Engineer: The surface this nanobody covers on Caligus dynein light chain roadblock-type 2 is a stretch of strands flanked by helices and loops.

The target: MMLVEEMEEKFNRIVSHTRNEDVLGGLIIDEEGSVIKSSLDNKLTETYADFLAELVGSARKLFKNIEDDVTFLRYSTKKFNVMIALDKNFLFIVLTSSYIVASN

The starting nanobody: EVQLVESGGGLVQPGGSLRLSCAASGFDFDFYHMSWVRQAPGKGLEWVSYINAFTGTTNYADSVKGRFTISRDNSKNTLYLQMNSLRAEDTASYYCARIEVFSGGPDVWGQGTLVTVSS

A model of the two together, with the target as the first chain:
Amino acid sequence: MMLVEEMEEKFNRIVSHTRNEDVLGGLIIDEEGSVIKSSLDNKLTETYADFLAELVGSARKLFKNIEDDVTFLRYSTKKFNVMIALDKNFLFIVLTSSYIVASN
Amino acid sequence: EVQLVESGGGLVQPGGSLRLSCAASGFDFDFYHMSWVRQAPGKGLEWVSYINAFTGTTNYADSVKGRFTISRDNSKNTLYLQMNSLRAEDTASYYCARIEVFSGGPDVWGQGTLVTVSS
């Protein structure tokens, strides 16, 4: 099992690739949804960990039968961007702000 | 279980310096943005400074720019506020605050540490 300090270093490298985006927080979980580290309160952490582990698991199924795997997932909402980097059995999740310029 | 404990306050003369510390426990400190907030006697809360947990970006209230420096040591789960060139109007209780991701505002804060700037 990877040490927490090693996980922190990998998380920070992923953050460095989000230049020009406002980083709001993050989550480190294993592929089963077990929480390693979180920027969210305990209730939200459990919910997000479960859903994101399931989401990633579903995405990985699409490529398993061609001996390929998902390495990165990104999706956006009106308020947030979610970036998920996969490294072996861990998910490194970075939340950034979706800044919407109002046209008023 | 989640706790923030401020320390380092005291009596100091105008022009002096103090360093405040905030010891964090019960949560993943290095994953949380942090702020300092102060309350002068008989006044409301005033935001002082902010530090982003991931980018290291800092911001300061105009009243303290150039005099105060926020920093953190994630290996010690500790937030700092270096206060230089202190003035009488800096007299306040200083609180460190944990910033909630979605609201962008404080969700946990400590008991505060009193700073008195007096001749």
């Amino acid at each position: 099992m990877m040490l927490v300090e090693e996980m922190e270093e990998k998380f920070n490298r992923i953050v460095s690739h989000t230049r020009n985006e406002d980083v709001l927080g993050g989550l480190i979980i294993d592929e089963e949804g077990s929480v390693i580290k979180s920027s969210l309160d305990n209730k939200l952490t459990e919910t997000y960990a479960d859903f994101l582990a399931e989401l990633v698991g579903s995405a990985r199924k699409l490529f398993k039968n061609i001996e390929d795997d998902v390495t990165f997932l990104r999706y956006s909402t009106k308020k947030f961007n979610v970036m998920i980097a996969l490294d072996k059995n861990f998910l490194f999740i970075v939340l950034t702000s979706s800044y919407i310029v109002a046209s008023n | 279980e989640v706790q923030l404990v401020e320390s380092g306050g005291g009596l100091v003369q105008p022009g002096g310096s103090l360093r405040l510390s905030c010891a964090a426990s019960g949560f993943d400190f290095d994953f949380y943005h942090m702020s300092w907030v102060r309350q002068a006697p008989g006044k409301g809360l005033e935001w002082v400074s902010y530090i982003n947990a991931f980018t290291g970006t800092t911001n300061y209230a105009d009243s303290v720019k150039g005099r105060f420096t926020i920093s953190r040591d994630n290996s010690k789960n500790t937030l700092y506020l270096q206060m230089n060139s202190l003035r009488a109007e800096d007299t306040a209780s200083y609180y460190c605050a944990r910033i909630e991701v979605f609201s962008g505002g404080p969700d946990v804060w400590g008991q505060g540490t009193l700073v008195t700037v007096s001749s």

Analyst: Every structure and outcome here is computed, with no experimental measurement behind it. Numbering is sequential along each chain, without an antibody scheme.

Engineer: Binder His33, in CDR1, touches target Leu24 and hydrogen-bonds to the Val23 and Leu24 backbone. Would serine in place of His33 bind weaker or stronger?

Analyst: Stronger, by prediction, so it becomes the running best. Serine makes no steady contact, and binder Phe54 loses target Val15. The contacts don't explain the gain.

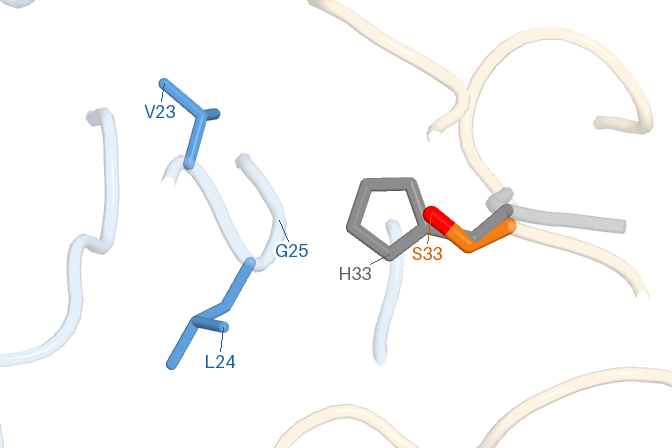
Serine in place of His33 near target Val23, Leu24 and Gly25, with the old side chain gray, the new orange and target residues blue. Here and below, any dashes link polar atoms that lie close in one sampled model; a bond that most other predictions lack is treated as absent in the text.

Engineer: Binder Tyr32 rests on target Ser39 and hydrogen-bonds to the Ser39 and Leu40 backbone. Imagine asparagine in place of Tyr32. How does affinity compare?

Analyst: Predicted affinity is higher, and the mutation stays. Asparagine only grazes target Ser38 and Ser39, while binder Phe31 gains target Leu27. A smaller neighbor may let that ring settle.

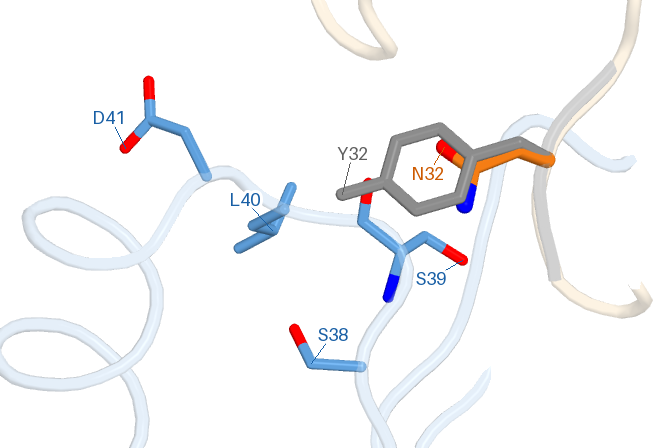
Asparagine in place of Tyr32 near target Ser38, Ser39 and Leu40.

Engineer: Phe31 lies against target Phe11, Gly26 through Ile28, and Lys37 through Ser39. Would ordering glycine in place of Phe31 give me a better binder?

Analyst: No, a far worse one is predicted, with no reliable docking. Removing the ring probably leaves a broad, largely hydrophobic patch uncovered.

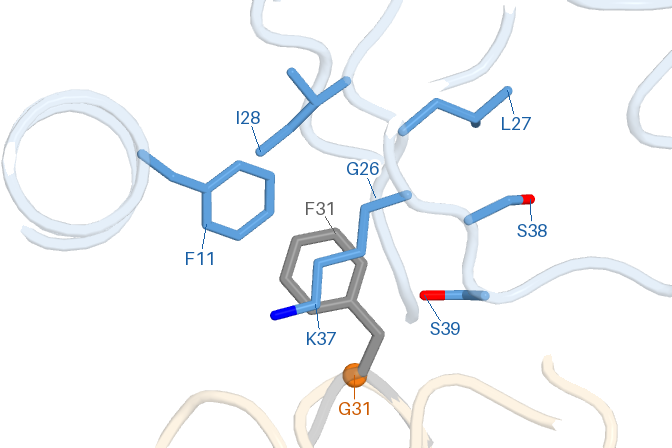
Glycine in place of Phe31, overlaid on the earlier pose, near target Phe11, Leu27 and Ile28.

Engineer: In CDR2, Phe54 touches target Phe11, Val15, Val23 and Gly25, and Thr55 touches Val23. Which way does affinity shift with tryptophan in place of Phe54 and proline in place of Thr55?

Analyst: Sharply downward in the prediction, with no trustworthy pose. Tryptophan could crowd the site, or proline could distort the loop.

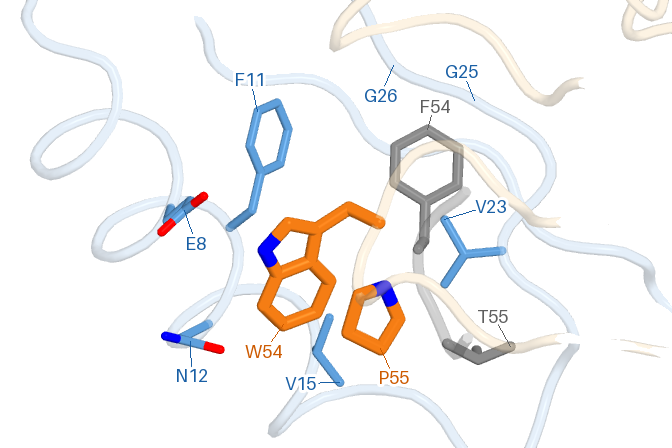
Tryptophan in place of Phe54 and proline in place of Thr55 near target Phe11, Val15 and Val23.

Engineer: Phe102, in CDR3, contacts target Leu40, Leu44, Tyr48 and Phe80. Is binding weaker or stronger with glutamine in place of Phe102 plus leucine in place of Phe54?

Analyst: Much weaker, the model predicts, and placement is uncertain. Two rings leave hydrophobic sites together, so this variant can't apportion the loss.

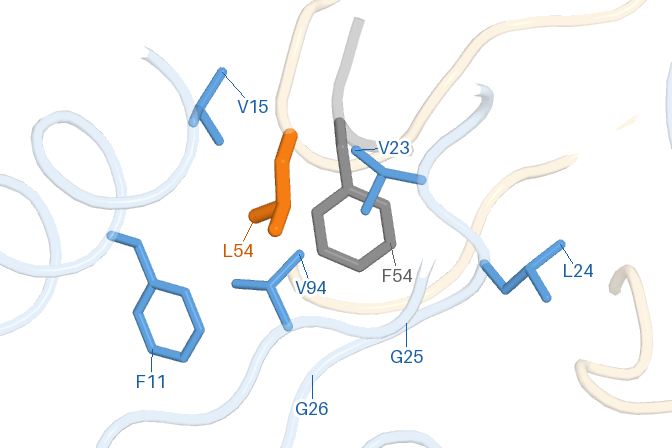
Leucine in place of Phe54 near target Phe11, Val15 and Val23.

Engineer: Back on the patch around target Phe11 and Ile28, how does valine in place of Phe31 compare?

Analyst: Computed affinity is far lower. Valine keeps the backbone hydrogen bond to target Ser39 and touches Lys37, but misses Phe11 and Gly26 through Ile28. Hydrophobicity without reach seems insufficient.

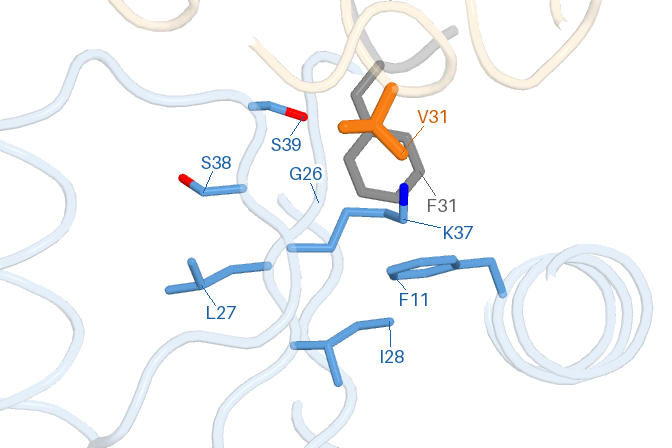
Valine in place of Phe31 near target Phe11, Ile28, Lys37 and Ser39.

Engineer: Asn52, in CDR2, hydrogen-bonds to the backbone of target Val23. Would serine in place of Asn52 be a better order?

Analyst: No, it is predicted to bind worse. Serine holds no lasting contact, probably being too short for that bond.

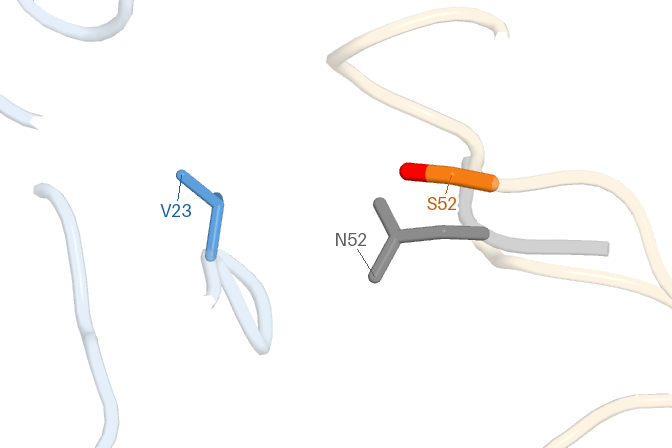
Serine in place of Asn52 near target Val23.

Engineer: Asp28, in CDR1, touches target Lys37 and hydrogen-bonds to the Ser38 backbone. Where does asparagine in place of Asp28 move affinity?

Analyst: Neither way, by prediction, so aspartate stays. Both contacts persist, though binder Phe31 loses target Leu27. The negative charge appears dispensable.

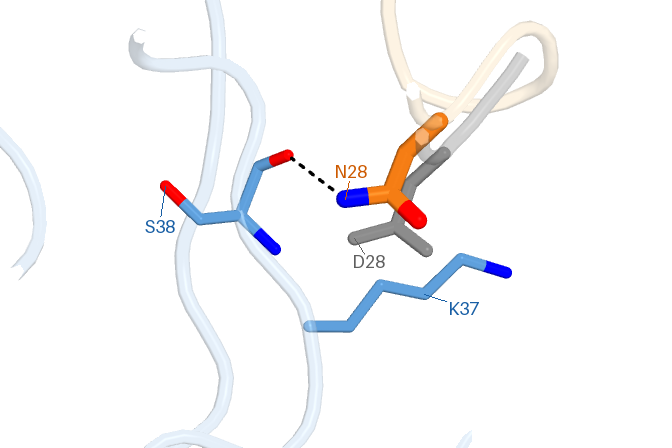
Asparagine in place of Asp28 near target Lys37 and Ser38.

Engineer: Take glutamate in place of Asp28, beside target Lys37, with asparagine in place of Phe54, against target Phe11. Weaker or stronger?

Analyst: Far weaker is the prediction, without a dependable pose. A polar amide on a hydrophobic patch is a plausible cause, but glutamate may contribute.

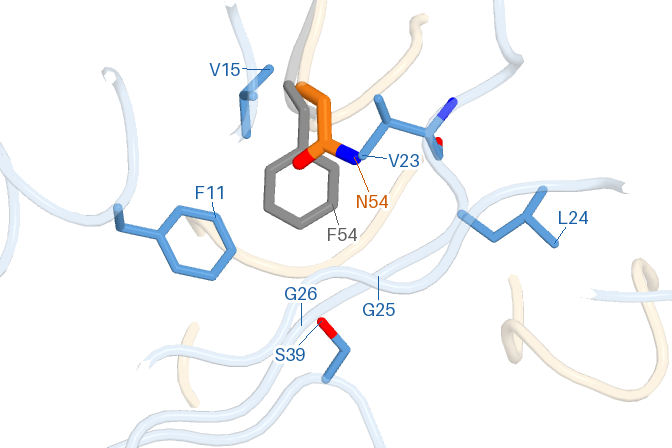
Asparagine in place of Phe54, overlaid on the earlier pose, near target Phe11, Val15 and Val23.

Engineer: Imagine only leucine in place of Phe54, at that same patch. How does affinity compare?

Analyst: Predicted affinity is far lower, and docking is again unresolved. This mutation alone could account for the earlier loss alongside glutamine. The site seems to need phenylalanine's flat shape as well as its hydrophobicity.

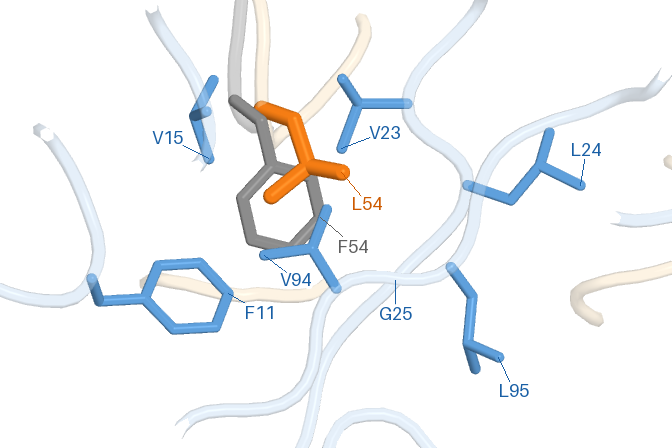
Leucine in place of Phe54, overlaid on the earlier pose, near target Phe11, Val23 and Gly25.

Engineer: Would leucine in place of Phe102, among target Leu40, Leu44, Tyr48 and Phe80, give me a better binder?

Analyst: No, a worse one is expected. Leucine retains only Phe80, apparently unable to span the cluster.

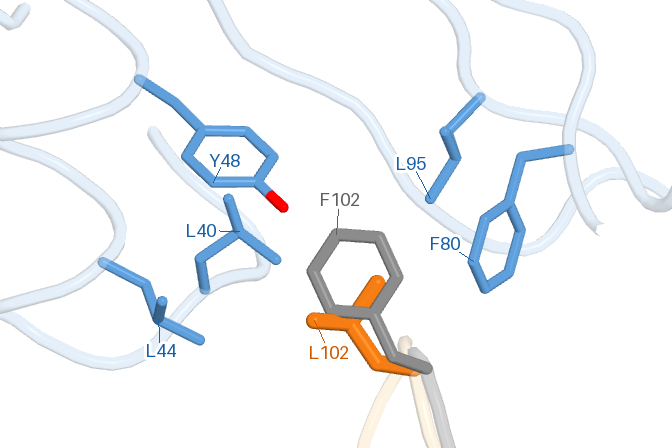
Leucine in place of Phe102 near target Leu40, Leu44, Tyr48 and Phe80.

Engineer: Val101, in CDR3, meets target Leu24, Gly25, Ser39 and Leu40. Predict the shift for proline in place of Val101.

Analyst: Affinity is likely unchanged, and valine stays. Proline touches the same residues, suggesting that another compact nonpolar side chain serves equally well.

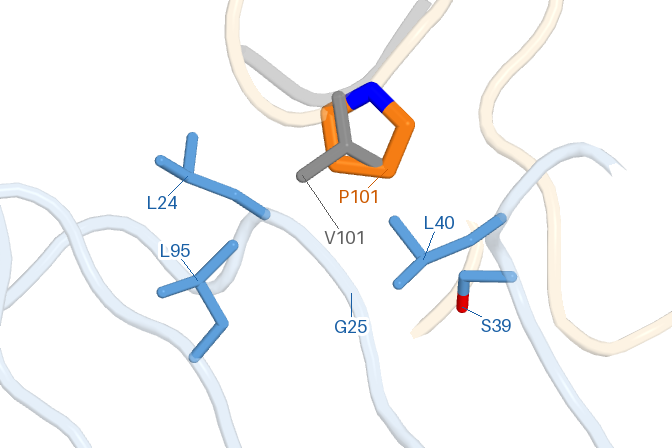
Proline in place of Val101 near target Leu24, Gly25, Ser39 and Leu40.

Engineer: Phe31 covers the patch around target Phe11, while Gly104, in CDR3, has no stable partner. Is binding weaker or stronger with tryptophan in place of Phe31 and arginine in place of Gly104?

Analyst: Stronger, the model predicts, and both carry forward. Tryptophan covers much the same patch. Arginine forms a salt bridge with target Asp22, lies against Leu24 and hydrogen-bonds to Ser97. Binder Asn52 also gains a bond to Asp22, while binder Asp28 loses its bond to target Ser38. Either mutation could supply the gain.

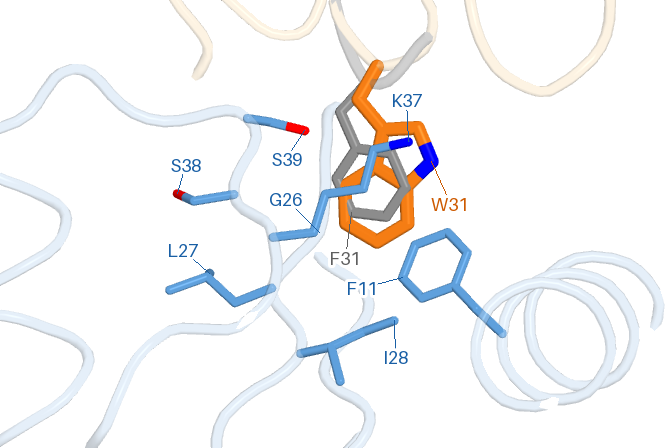
Tryptophan in place of Phe31 near target Phe11, Leu27, Ile28 and Lys37.

Engineer: Arg98, in CDR3, just brushes target Asp41, and Phe102 sits in the cluster around target Tyr48. How does asparagine in place of Arg98 with tryptophan in place of Phe102 compare?

Analyst: Modelled affinity is far lower. Asparagine makes no steady contact, and tryptophan trades target Leu44 for Leu95. The lost positive charge or the bulkier ring could be responsible.

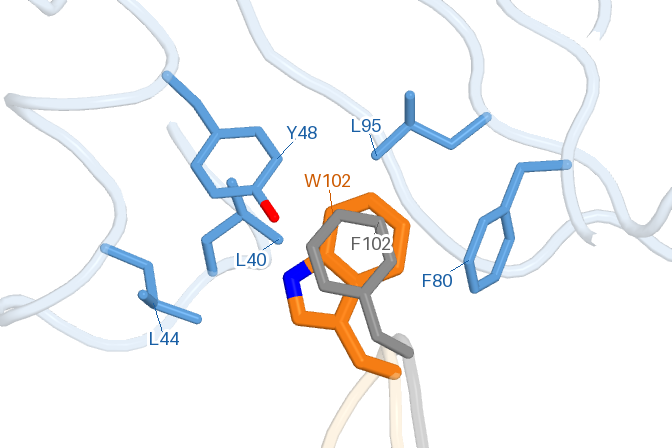
Tryptophan in place of Phe102 near target Leu44, Tyr48, Phe80 and Leu95.

Engineer: Asp28 now touches only target Lys37. Would ordering threonine in place of Asp28 improve the binder?

Analyst: Yes, by prediction, and it joins the running best. Threonine keeps Lys37 and restores the bond to the target's Ser38 backbone. Binder Arg98 gains a salt bridge with target Asp41, although binder Asp107 also nears that acid and CDR3 sheds some packing. The new polar contacts may outweigh those costs.

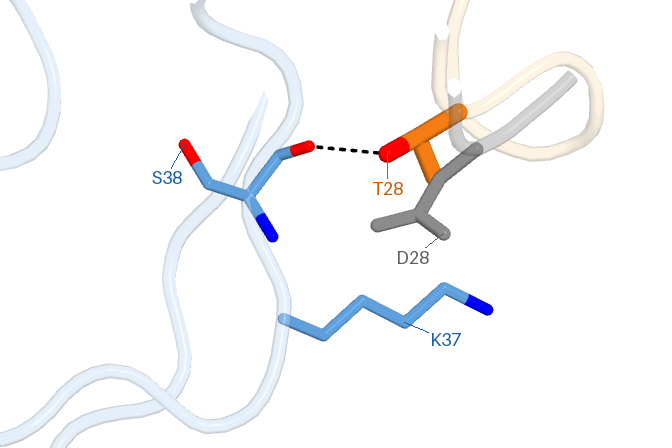
Threonine in place of Asp28 near target Lys37 and Ser38.

Engineer: Val101 now contacts target Leu24 and Leu40. Which way does tryptophan in place of Val101 shift affinity?

Analyst: Steeply downward, as computed. Tryptophan adds target Gly25 and Leu95, but binder Phe102 loses target Leu40. The extra bulk may displace its neighbor.

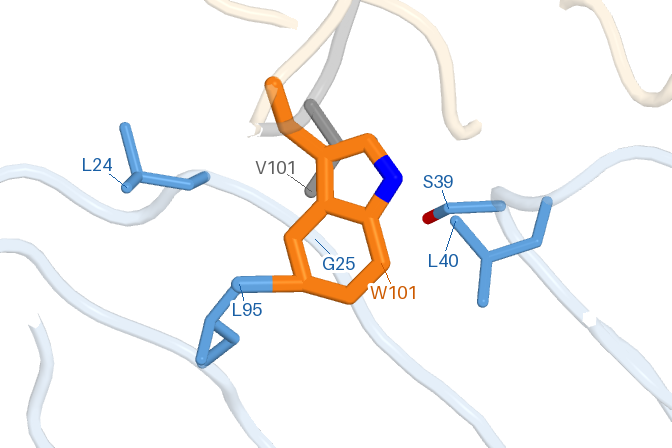
Tryptophan in place of Val101 near target Leu24, Gly25, Leu40 and Leu95.

Engineer: Phe102 currently touches target Leu40, Tyr48 and Phe80. Does asparagine in place of Phe102 bind weaker or stronger?

Analyst: Much weaker, in the prediction. Asparagine keeps only Phe80, and binder Arg98 loses its salt bridge. A small polar group probably suits this hydrophobic cluster poorly.

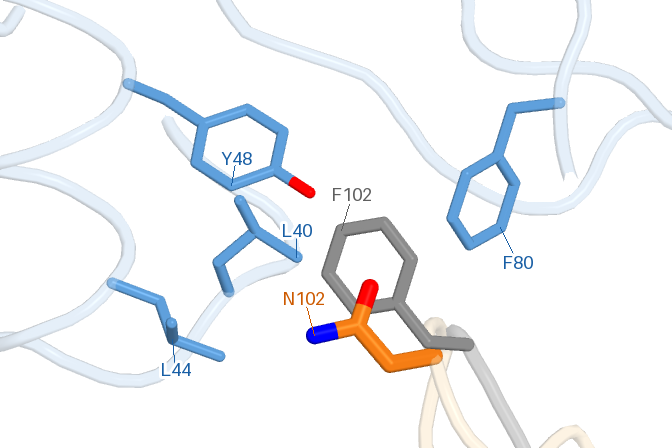
Asparagine in place of Phe102 near target Leu40, Tyr48 and Phe80.

Engineer: Which design comes out best overall?

Analyst: The one with Thr28, Trp31, Asn32, Ser33 and Arg104, predicted to bind far better than the start, with a confidently modelled interface.

Its sequence: EVQLVESGGGLVQPGGSLRLSCAASGFTFDWNSMSWVRQAPGKGLEWVSYINAFTGTTNYADSVKGRFTISRDNSKNTLYLQMNSLRAEDTASYYCARIEVFSRGPDVWGQGTLVTVSS

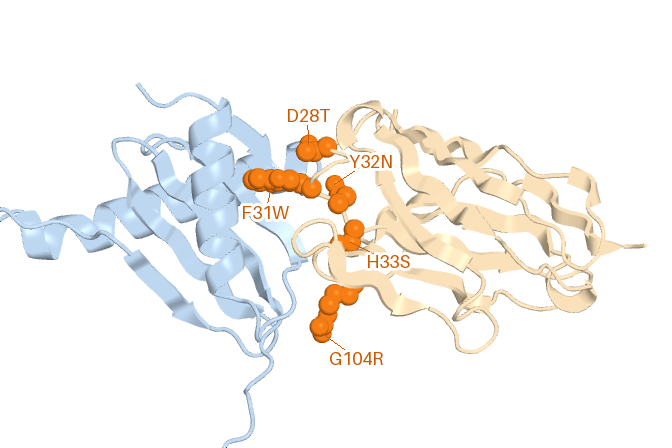
The whole final complex, target pale blue and binder pale orange, with side chains that differ from the start as orange spheres.

Engineer: So what does this target want from a binder?

Analyst: The predictions favor three aromatic anchors: a large ring at binder position 31 over target Phe11 and Gly26 through Ile28, phenylalanine at 54 against target Phe11 and Val23, and phenylalanine at 102 against target Leu40, Tyr48 and Phe80.

Around them, they favor threonine at 28 and asparagine at 52 for bonds to the target's backbone, smaller polar residues at 32 and 33, and a compact nonpolar residue at 101. Arginines at 98 and 104 suit the surface near target Asp41 and Asp22, though neither is tested alone. The predictions argue against shrinking the anchors, making them polar, shortening Asn52 or putting a bulky ring at 101.